# Side-chain chemistry at a loop-rich site on an Ig-like domain

A surface built largely from loops poses an awkward chemical problem. Its polar groups are already well solvated, so a binder must replace the hydrogen bonds it takes from water while covering what little nonpolar surface is available. The site examined here, on an Ig-like domain-containing protein from Clupeocephala, mixed serines and acidic residues with a few aromatic and aliphatic side chains. The binder was a helical miniprotein of 94 residues.

Target sequence: MLEVSNSSPTLTVLPPSSEELSSTTTATLTCLANKGFPSDWTMSWKVDGTSKKQEASPGVQEKDGLYSWSSTLTLTAQEWTKAGEVTCEAQQESQTPVTKTLRRADCSG

Starting binder sequence: PSNEELKEEFLRLLREMMSLLRSGDFDRERLFQMIEELYQVAKRMNVSKEKRKRFQKLIRQLHKIVRQMEDYSEEEFRKKMIEIIEELMELANQ

Computed backbone of the complex, before any changes:
Amino acid sequence: MLEVSNSSPTLTVLPPSSEELSSTTTATLTCLANKGFPSDWTMSWKVDGTSKKQEASPGVQEKDGLYSWSSTLTLTAQEWTKAGEVTCEAQQESQTPVTKTLRRADCSG
Amino acid sequence: PSNEELKEEFLRLLREMMSLLRSGDFDRERLFQMIEELYQVAKRMNVSKEKRKRFQKLIRQLHKIVRQMEDYSEEEFRKKMIEIIEELMELANQ
Repeated sequence: MLEVSNSSPTLTVLPPSSEELSSTTTATLTCLANKGFPSDWTMSWKVDGTSKKQEASPGVQEKDGLYSWSSTLTLTAQEWTKAGEVTCEAQQESQTPVTKTLRRADCSG
Repeated sequence: PSNEELKEEFLRLLREMMSLLRSGDFDRERLFQMIEELYQVAKRMNVSKEKRKRFQKLIRQLHKIVRQMEDYSEEEFRKKMIEIIEELMELANQ
């Protein structure tokens, strides 16, 4: 019998663009989750450990049978300026979540 | 649908998959679609936490075998898939 594990998605967190930060009052972060299985992984966000509500997106099945998701988090520019860390999480049922953390100090914009 | 209707649909999908595998009338994309249907039906079934974990493990095994289809001869692939399908049918009837 084959050894079985979940295909946990790989997370990428994109910071707000410099253009958005300079021309608007918002800061939009994007999390991309790729290569996940099964379809019922869910995404969530934390800012400095505090949960934030976001829009859920349905998974898209790719030709290789794995799924992709995306999620956005919109902060005010003030919230973003005060943020230390923004974490994207993906979780399937009661399994330990996979996470990716973006530190604002590491962003050059 | 009732739990019995969900079980009947699950078994129907498994029998259909078995038939396709034995006839050689299958492709990777079709099998992925059928595995998703199995997952969605199993997710809706009202079963114990232990039984749900067993369903999910076996369905993940089917998915992995299909992802690795090119690594097997057709006979090896068919044998591996049918073994898991039979375990799923057995589990559904417990």

All structures and changes in binding described here came from calculation, not from experiment.

In the starting model, binder helix 2 lay against target P38, S39, D40, D64, G65 and Y67. Helix 3 reached the target's N-terminal loop, along with its F37, G65, L66 and E93. Each round introduced a few binder edits into the running best, initially the starting design, and was judged against it.

## Helix 2 and the loops around target S39 and D64

Round 1 combined F32N with I65Y and was predicted to destabilize the complex severely. Binder F32, in helix 2, had rested on target D64 and G65, whereas I65, in helix 3, had no steady target contact. The variant could not be placed reliably. Asparagine may have covered the exposed glycine backbone poorly, or the bulky tyrosine may have disturbed the helical bundle.

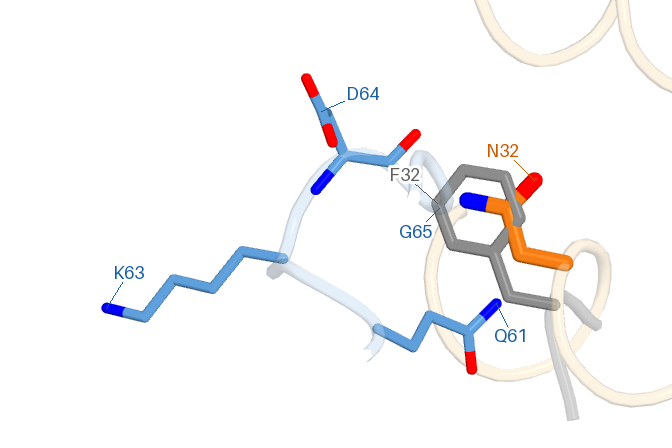
Binder edit F32N near target D64 and G65, with the old side chain gray, the new one orange and target residues blue. Dashes in these pictures mark polar contacts in a single prediction; some don't hold up in repeat predictions, and the text doesn't count them.

In round 2, E36R, Y39H and K57E were strongly disfavored by the calculation. Binder E36 had hydrogen-bonded to target S39 and Y67, binder Y39 had engaged target P38 and D40, and binder K57 had only grazed target V4. No dependable pose emerged. One possible cause was that arginine cannot accept hydrogen bonds from hydroxyl groups as a carboxylate does.

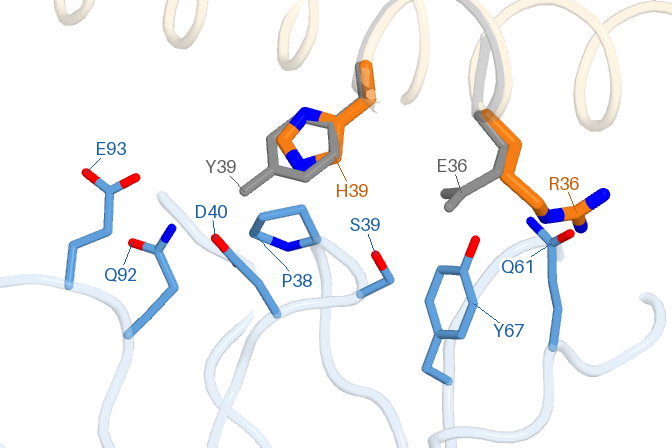
Binder edits Y39H and E36R, laid onto the earlier pose beside target P38, S39, D40 and Y67.

The E36K and Y39R pair of round 3 was expected to reduce affinity sharply. It replaced the binder's acceptor for target S39 and Y67, and its ring on target P38, with flexible cations. The binding mode was again uncertain, so nearby target D40 apparently offered too little compensation.

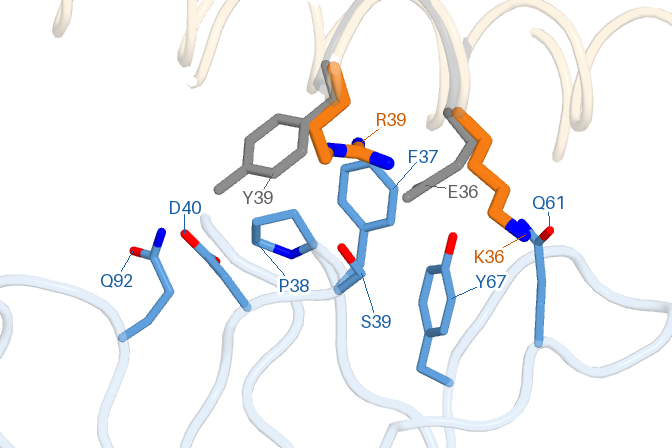
Binder edits Y39R and E36K, laid onto the earlier pose near target P38, S39, D40 and Y67.

## Helix 3 and the surface around target F37

Round 4 paired E36K with R60M and was disfavored by the calculation. Binder R60, in helix 3, had hydrogen-bonded to target N6 and lain against N6 and F37. Methionine could supply nonpolar contact but hardly that bond. With the binder's acid at position 36 also gone and no trustworthy pose, the two effects could not be separated.

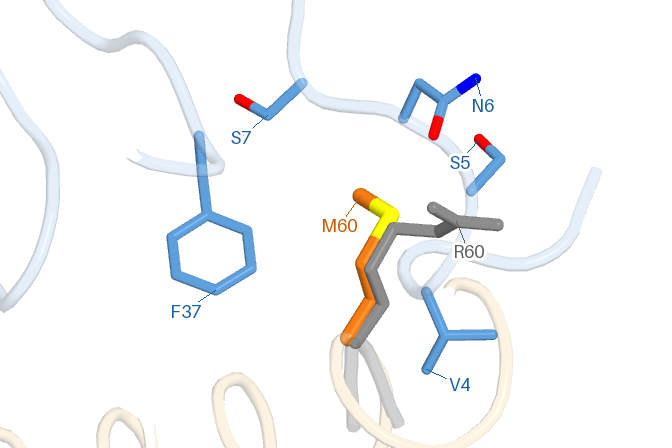
Binder edit R60M beside target N6 and F37.

A large loss of affinity was predicted for Q56H and R67I in round 5. Binder Q56 had hydrogen-bonded to target E93, and binder R67 had leaned on target L66. Although isoleucine might seem a natural partner for leucine, the variant found no convincing placement. Both replacements were shorter and may have lacked the necessary reach.

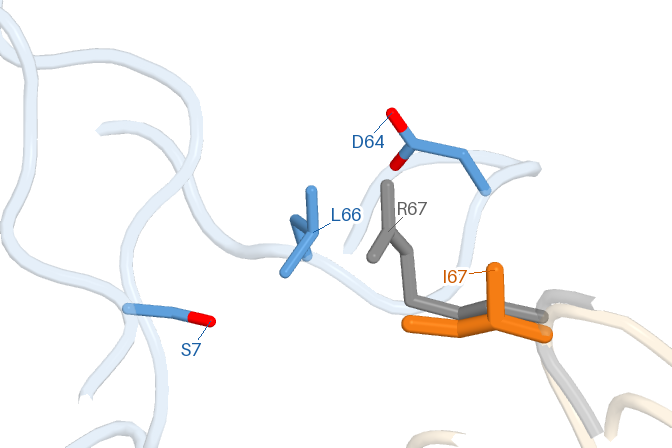
Binder edit R67I near target D64 and L66.

Round 6 brought together E36R and R60E, which were predicted to destabilize the complex greatly. These reversed the binder charges facing target S39 and Y67 on one side and N6 and F37 on the other, and left the pose unresolved. Besides removing the original hydrogen-bonding groups, they put a carboxylate near an aromatic face, probably a poor match.

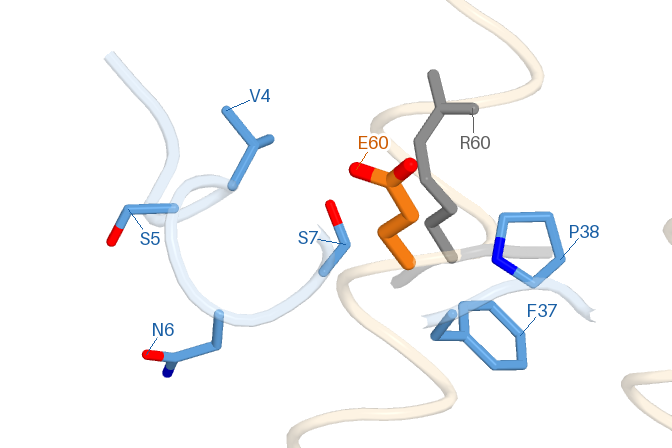
Binder edit R60E near target N6, F37 and P38.

In round 7, R60Y and H63L were predicted to stabilize the complex, and both entered the running best. Binder Y60 gave up the arginine's hydrogen bond but spread across target V4, S5, N6, S7 and F37. Binder L63 kept the histidine's contact with target F37 without its bond to the G65 backbone. Broader packing plausibly outweighed these losses.

Neighboring contacts also rearranged. Binder R67 gained a salt bridge to target D64, binder Y39 left target D40, and binder E36 now rested against target Y67 instead of hydrogen-bonding to it.

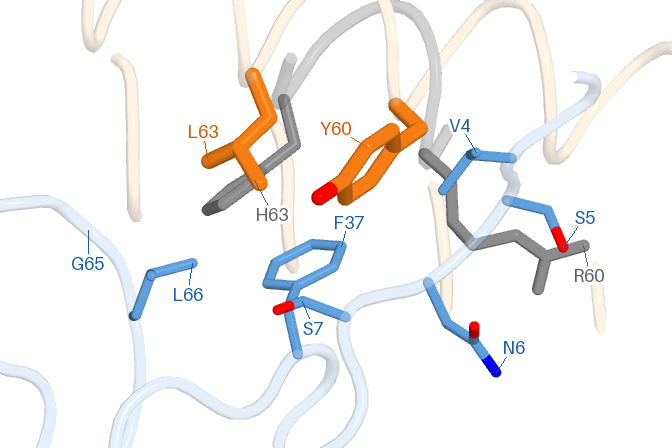
Binder edits R60Y and H63L against target V4 to S7, F37 and G65.

## The middle and edges of the contact face

The L13K and E36D edits of round 8 were expected to enhance affinity and were carried forward. Binder position 13, in helix 1, had no steady target contact before or after. Binder D36 preserved the bonds to the side chain and backbone of target S39, packed against that serine and restored the bond to target Y67. The shorter acid probably fitted more snugly, though it was not tested alone. Elsewhere, binder Q40 settled against target D40, while binder K43 lost a salt bridge to target E93.

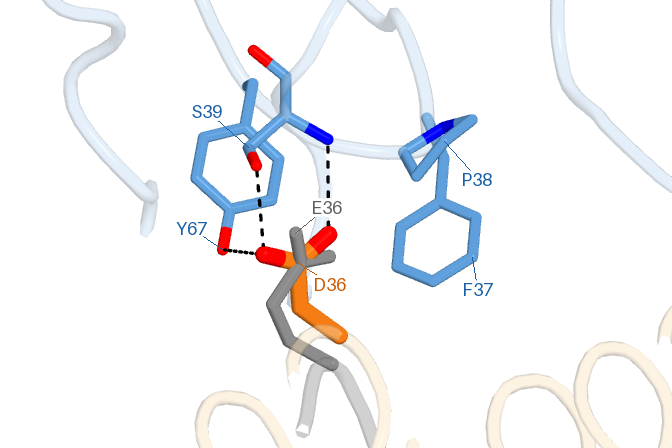
Binder edit E36D beside target S39 and Y67.

Round 9, with I35V and Y39I, was heavily disfavored by the calculation. Binder I35 had only brushed target F37, but binder Y39 by now covered target S5, F37 and P38 and hydrogen-bonded to the S5 backbone. Isoleucine offered neither ring nor hydroxyl, which may explain why no credible pose was found.

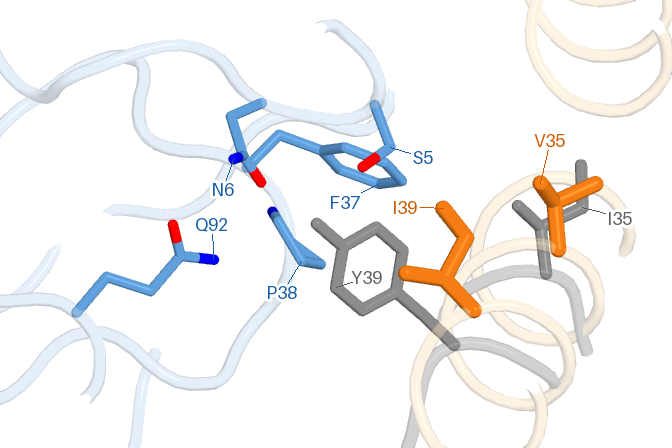
Binder edits Y39I and I35V near target S5, F37 and P38.

The calculation favored E29Q, L31K and K57R in round 10, and all three joined the running best. Binder E29 had scarcely reached target Q61, whereas Q29 hydrogen-bonded to the backbone of target E62. Binder R57 retained the salt bridge that lysine had by then formed with target E3 and added contact with S5. Binder position 31 stayed off the interface, and binder D36 gained contact with target F37. Removing an acid near target E62 and broadening the cation near E3 could each have helped.

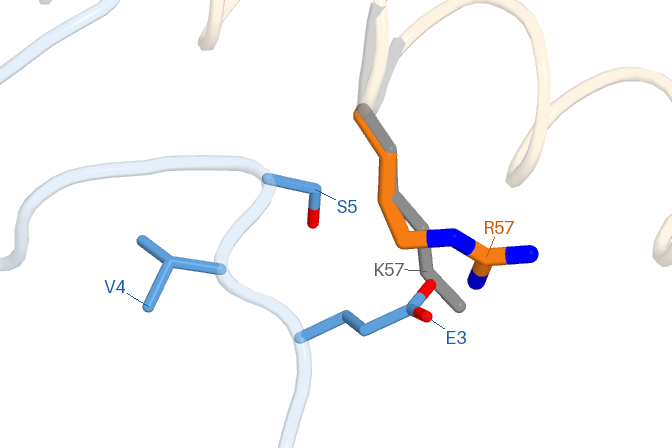
Binder edit K57R beside target E3, V4 and S5.

## Positions behind and beside the interface

In round 11, M17L and I85V were expected to reduce affinity substantially. Neither binder position, in helices 1 and 4 respectively, touched the target steadily before or after. The only contact lost was a hydrogen bond from binder R28 to the backbone of target K63, which hardly explained so large an effect. Altered packing within the binder was a possible cause.

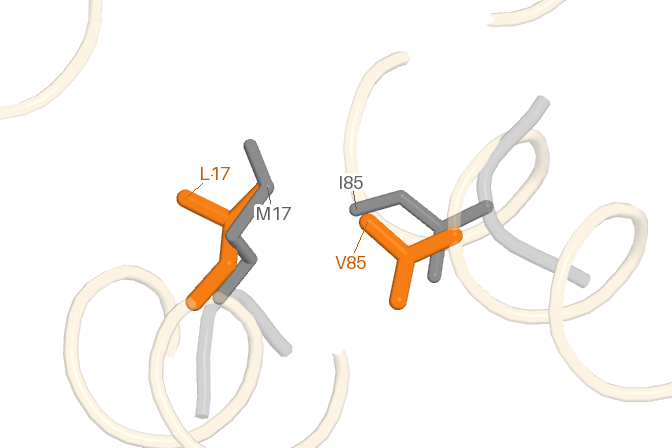
Binder edits M17L and I85V, with no target residue close enough to be drawn.

Round 12 introduced M34L and M69Q and left predicted affinity essentially unchanged. These binder positions lay in helices 2 and 3 but made no lasting target contact with either side chain. The running best was retained.

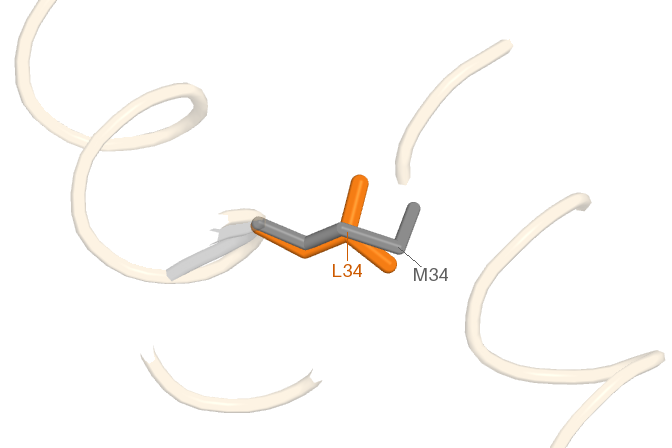
Binder edit M34L, with no target residue within drawing range.

The calculation was indifferent to R22K and E87A in round 13, and neither was adopted. The first conserved a charge in binder helix 1 and the second removed one from helix 4, both without engaging the target.

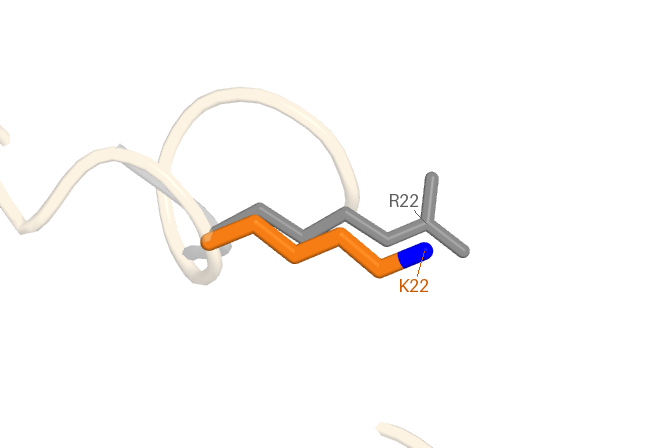
Binder edit R22K, with no target residue near enough to appear.

Round 14 combined M34L with K64E and was predicted to destabilize the complex. Binder K64 no longer held its initial bond to the backbone of target E3, and glutamate made no steady contact either. Nevertheless, binder R28 and Y39 lost their bonds to the backbones of target K63 and S5, and binder K43 stopped packing on target D40. Since M34L had appeared harmless in round 12, K64E was the likelier cause, perhaps through repulsion from this acidic site.

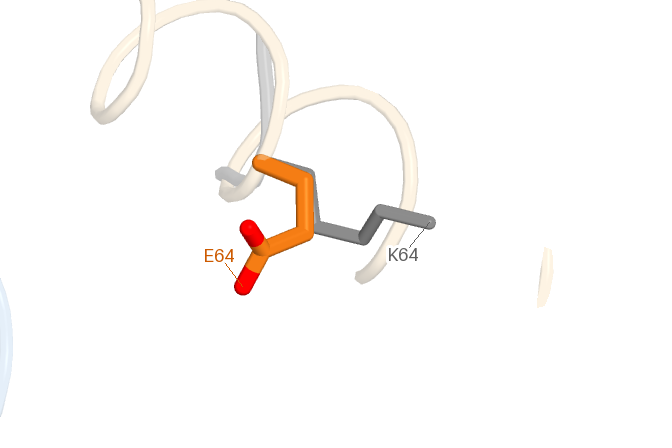
Binder edit K64E, with no target residue close enough to be shown.

## Polar and aromatic contacts across both helices

The D36L and R57Q edits of round 15 were predicted to destabilize the complex markedly. Leucine resembled binder D36 in shape but could not hydrogen-bond to target S39 and Y67, and glutamine could not reproduce the salt bridge from binder R57 to target E3. The pose became unreliable, consistent with the loss of two polar anchors.

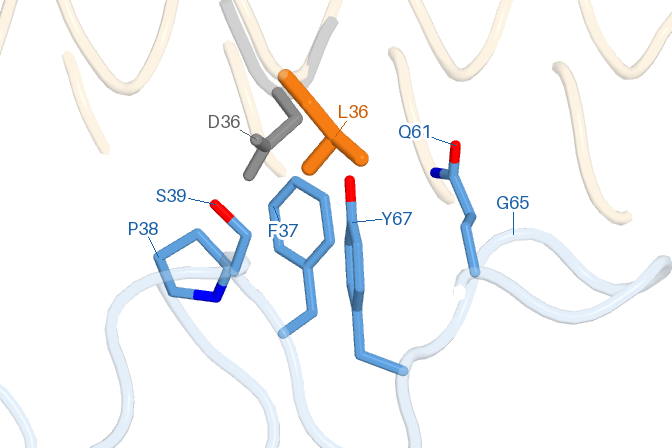
Binder edit D36L, laid onto the earlier pose near target F37, S39 and Y67.

For D36T and Y39W in round 16, the expected fall in affinity was steep. The binder shifted, and neither new residue held a steady target contact. Binder Q29, Q40 and K43 also lost contacts with target E62, D40 and E93, respectively. Threonine probably could not sustain the aspartate's bonds to target S39 and Y67, while tryptophan was bulkier than tyrosine and lacked its hydroxyl for the target S5 backbone.

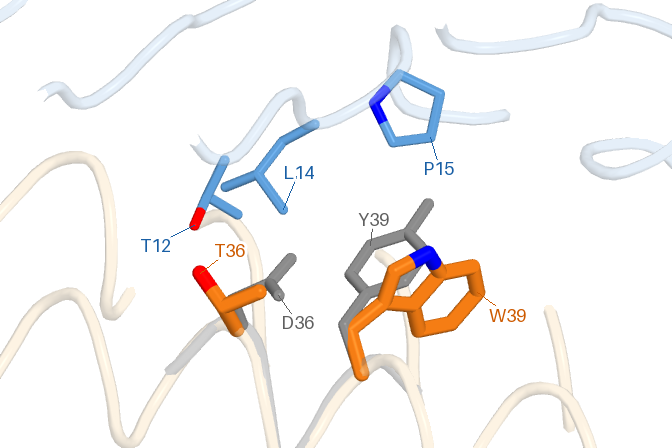
Binder edits D36T and Y39W, with the old binder laid onto the new pose near target T12, L14 and P15.

Round 17, comprising I35L and Y60G, was strongly disfavored by the calculation. Binder position 35 still only skimmed target F37. Glycine, however, reduced the broad footprint of binder Y60 to glancing contact with target V4 and S5, and binder Y39 lost its bond to target S5 and its packing on F37. The two tyrosines may have supported each other, and glycine may also have weakened the helix.

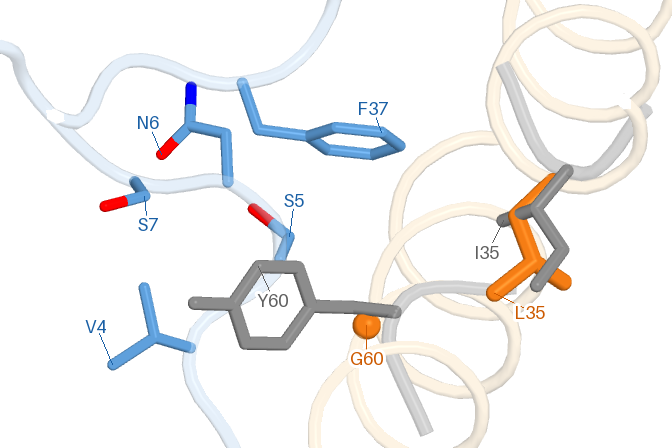
Binder edits Y60G and I35L near target V4 to S7 and F37.

In round 18, Q40N and R57K were expected to reduce affinity considerably. Binder N40 left target D40 and barely reached S39, while binder K57 kept the salt bridge to target E3 but lost S5. Binder Y39 gained packing and a hydrogen bond with target D40. However, binder Q29 lost its bond to target E62, and binder D36 lost target F37 and the S39 backbone. Two conservative edits thus seemed to loosen a wider network.

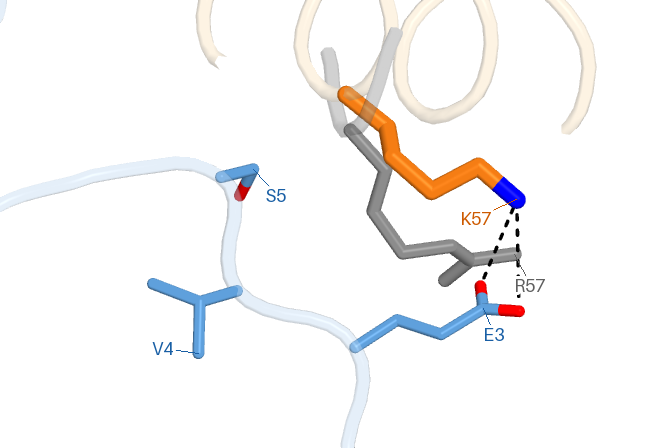
Binder edit R57K beside target E3, V4 and S5.

Round 19 paired D36F with R67A and was predicted to destabilize the complex severely. Phenylalanine put a large nonpolar ring where binder D36 had bonded to target S39 and Y67. Alanine removed the side chain with which binder R67 had packed on target L66 and formed a salt bridge and backbone hydrogen bond with D64. No secure pose remained, and either loss could have contributed.

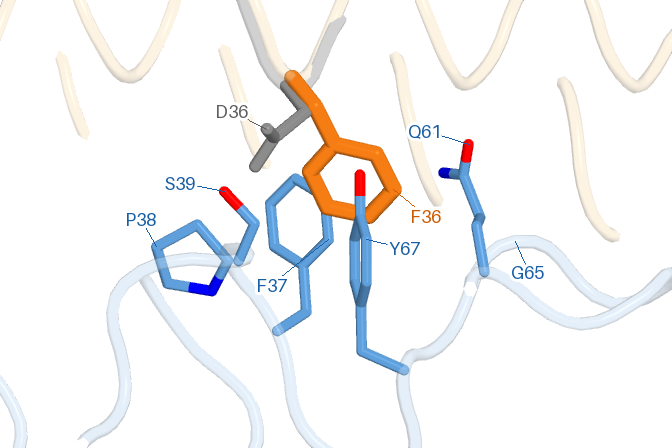
Binder edit D36F, laid onto the earlier pose near target F37, S39 and Y67.

## What the target asks of a binder

The best design overall was that of round 10, carrying L13K, E29Q, L31K, E36D, K57R, R60Y and H63L. The calculation favored it far above the starting design and modelled its interface with confidence.

Final binder sequence: PSNEELKEEFLRKLREMMSLLRSGDFDRQRKFQMIDELYQVAKRMNVSKEKRKRFQRLIYQLLKIVRQMEDYSEEEFRKKMIEIIEELMELANQ

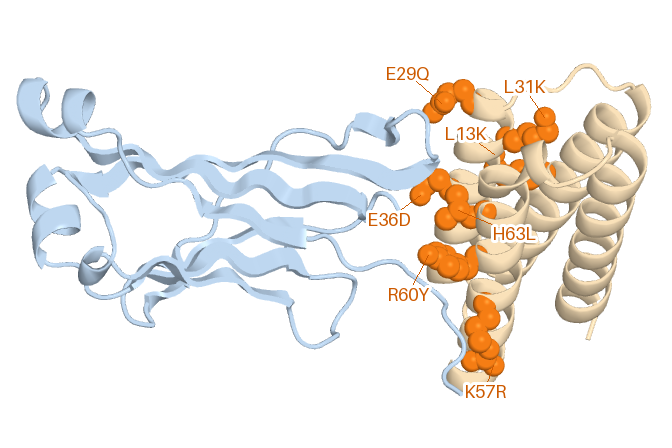
The whole final complex, with the target pale blue, the binder pale orange and the side chains that differ from the start as orange spheres.

The predictions favored a short acid at binder position 36, bonded to target S39 and Y67. Beside it, they favored tyrosines at binder positions 39 and 60 and leucine at 63, together covering target F37 and the neighboring loops. Binder F32 supplied a further ring over target D64 and G65.

Around this center, the preferred design used long basic side chains, with binder K43, R57 and R67 pairing with target D40, E3 and D64, respectively. Binder Q40 and Q56 reached target D40 and E93, while binder R28 and Q29 bonded to the backbone of target K63 and E62.

The calculation disfavored variants that removed the acid at binder position 36, replaced Y39, stripped the ring from position 60, shortened the peripheral polar side chains or added acids along helix 3. Even conservative edits away from the target could carry a large predicted cost. Because every round changed more than one residue, these preferences rested on inferences from combinations of edits.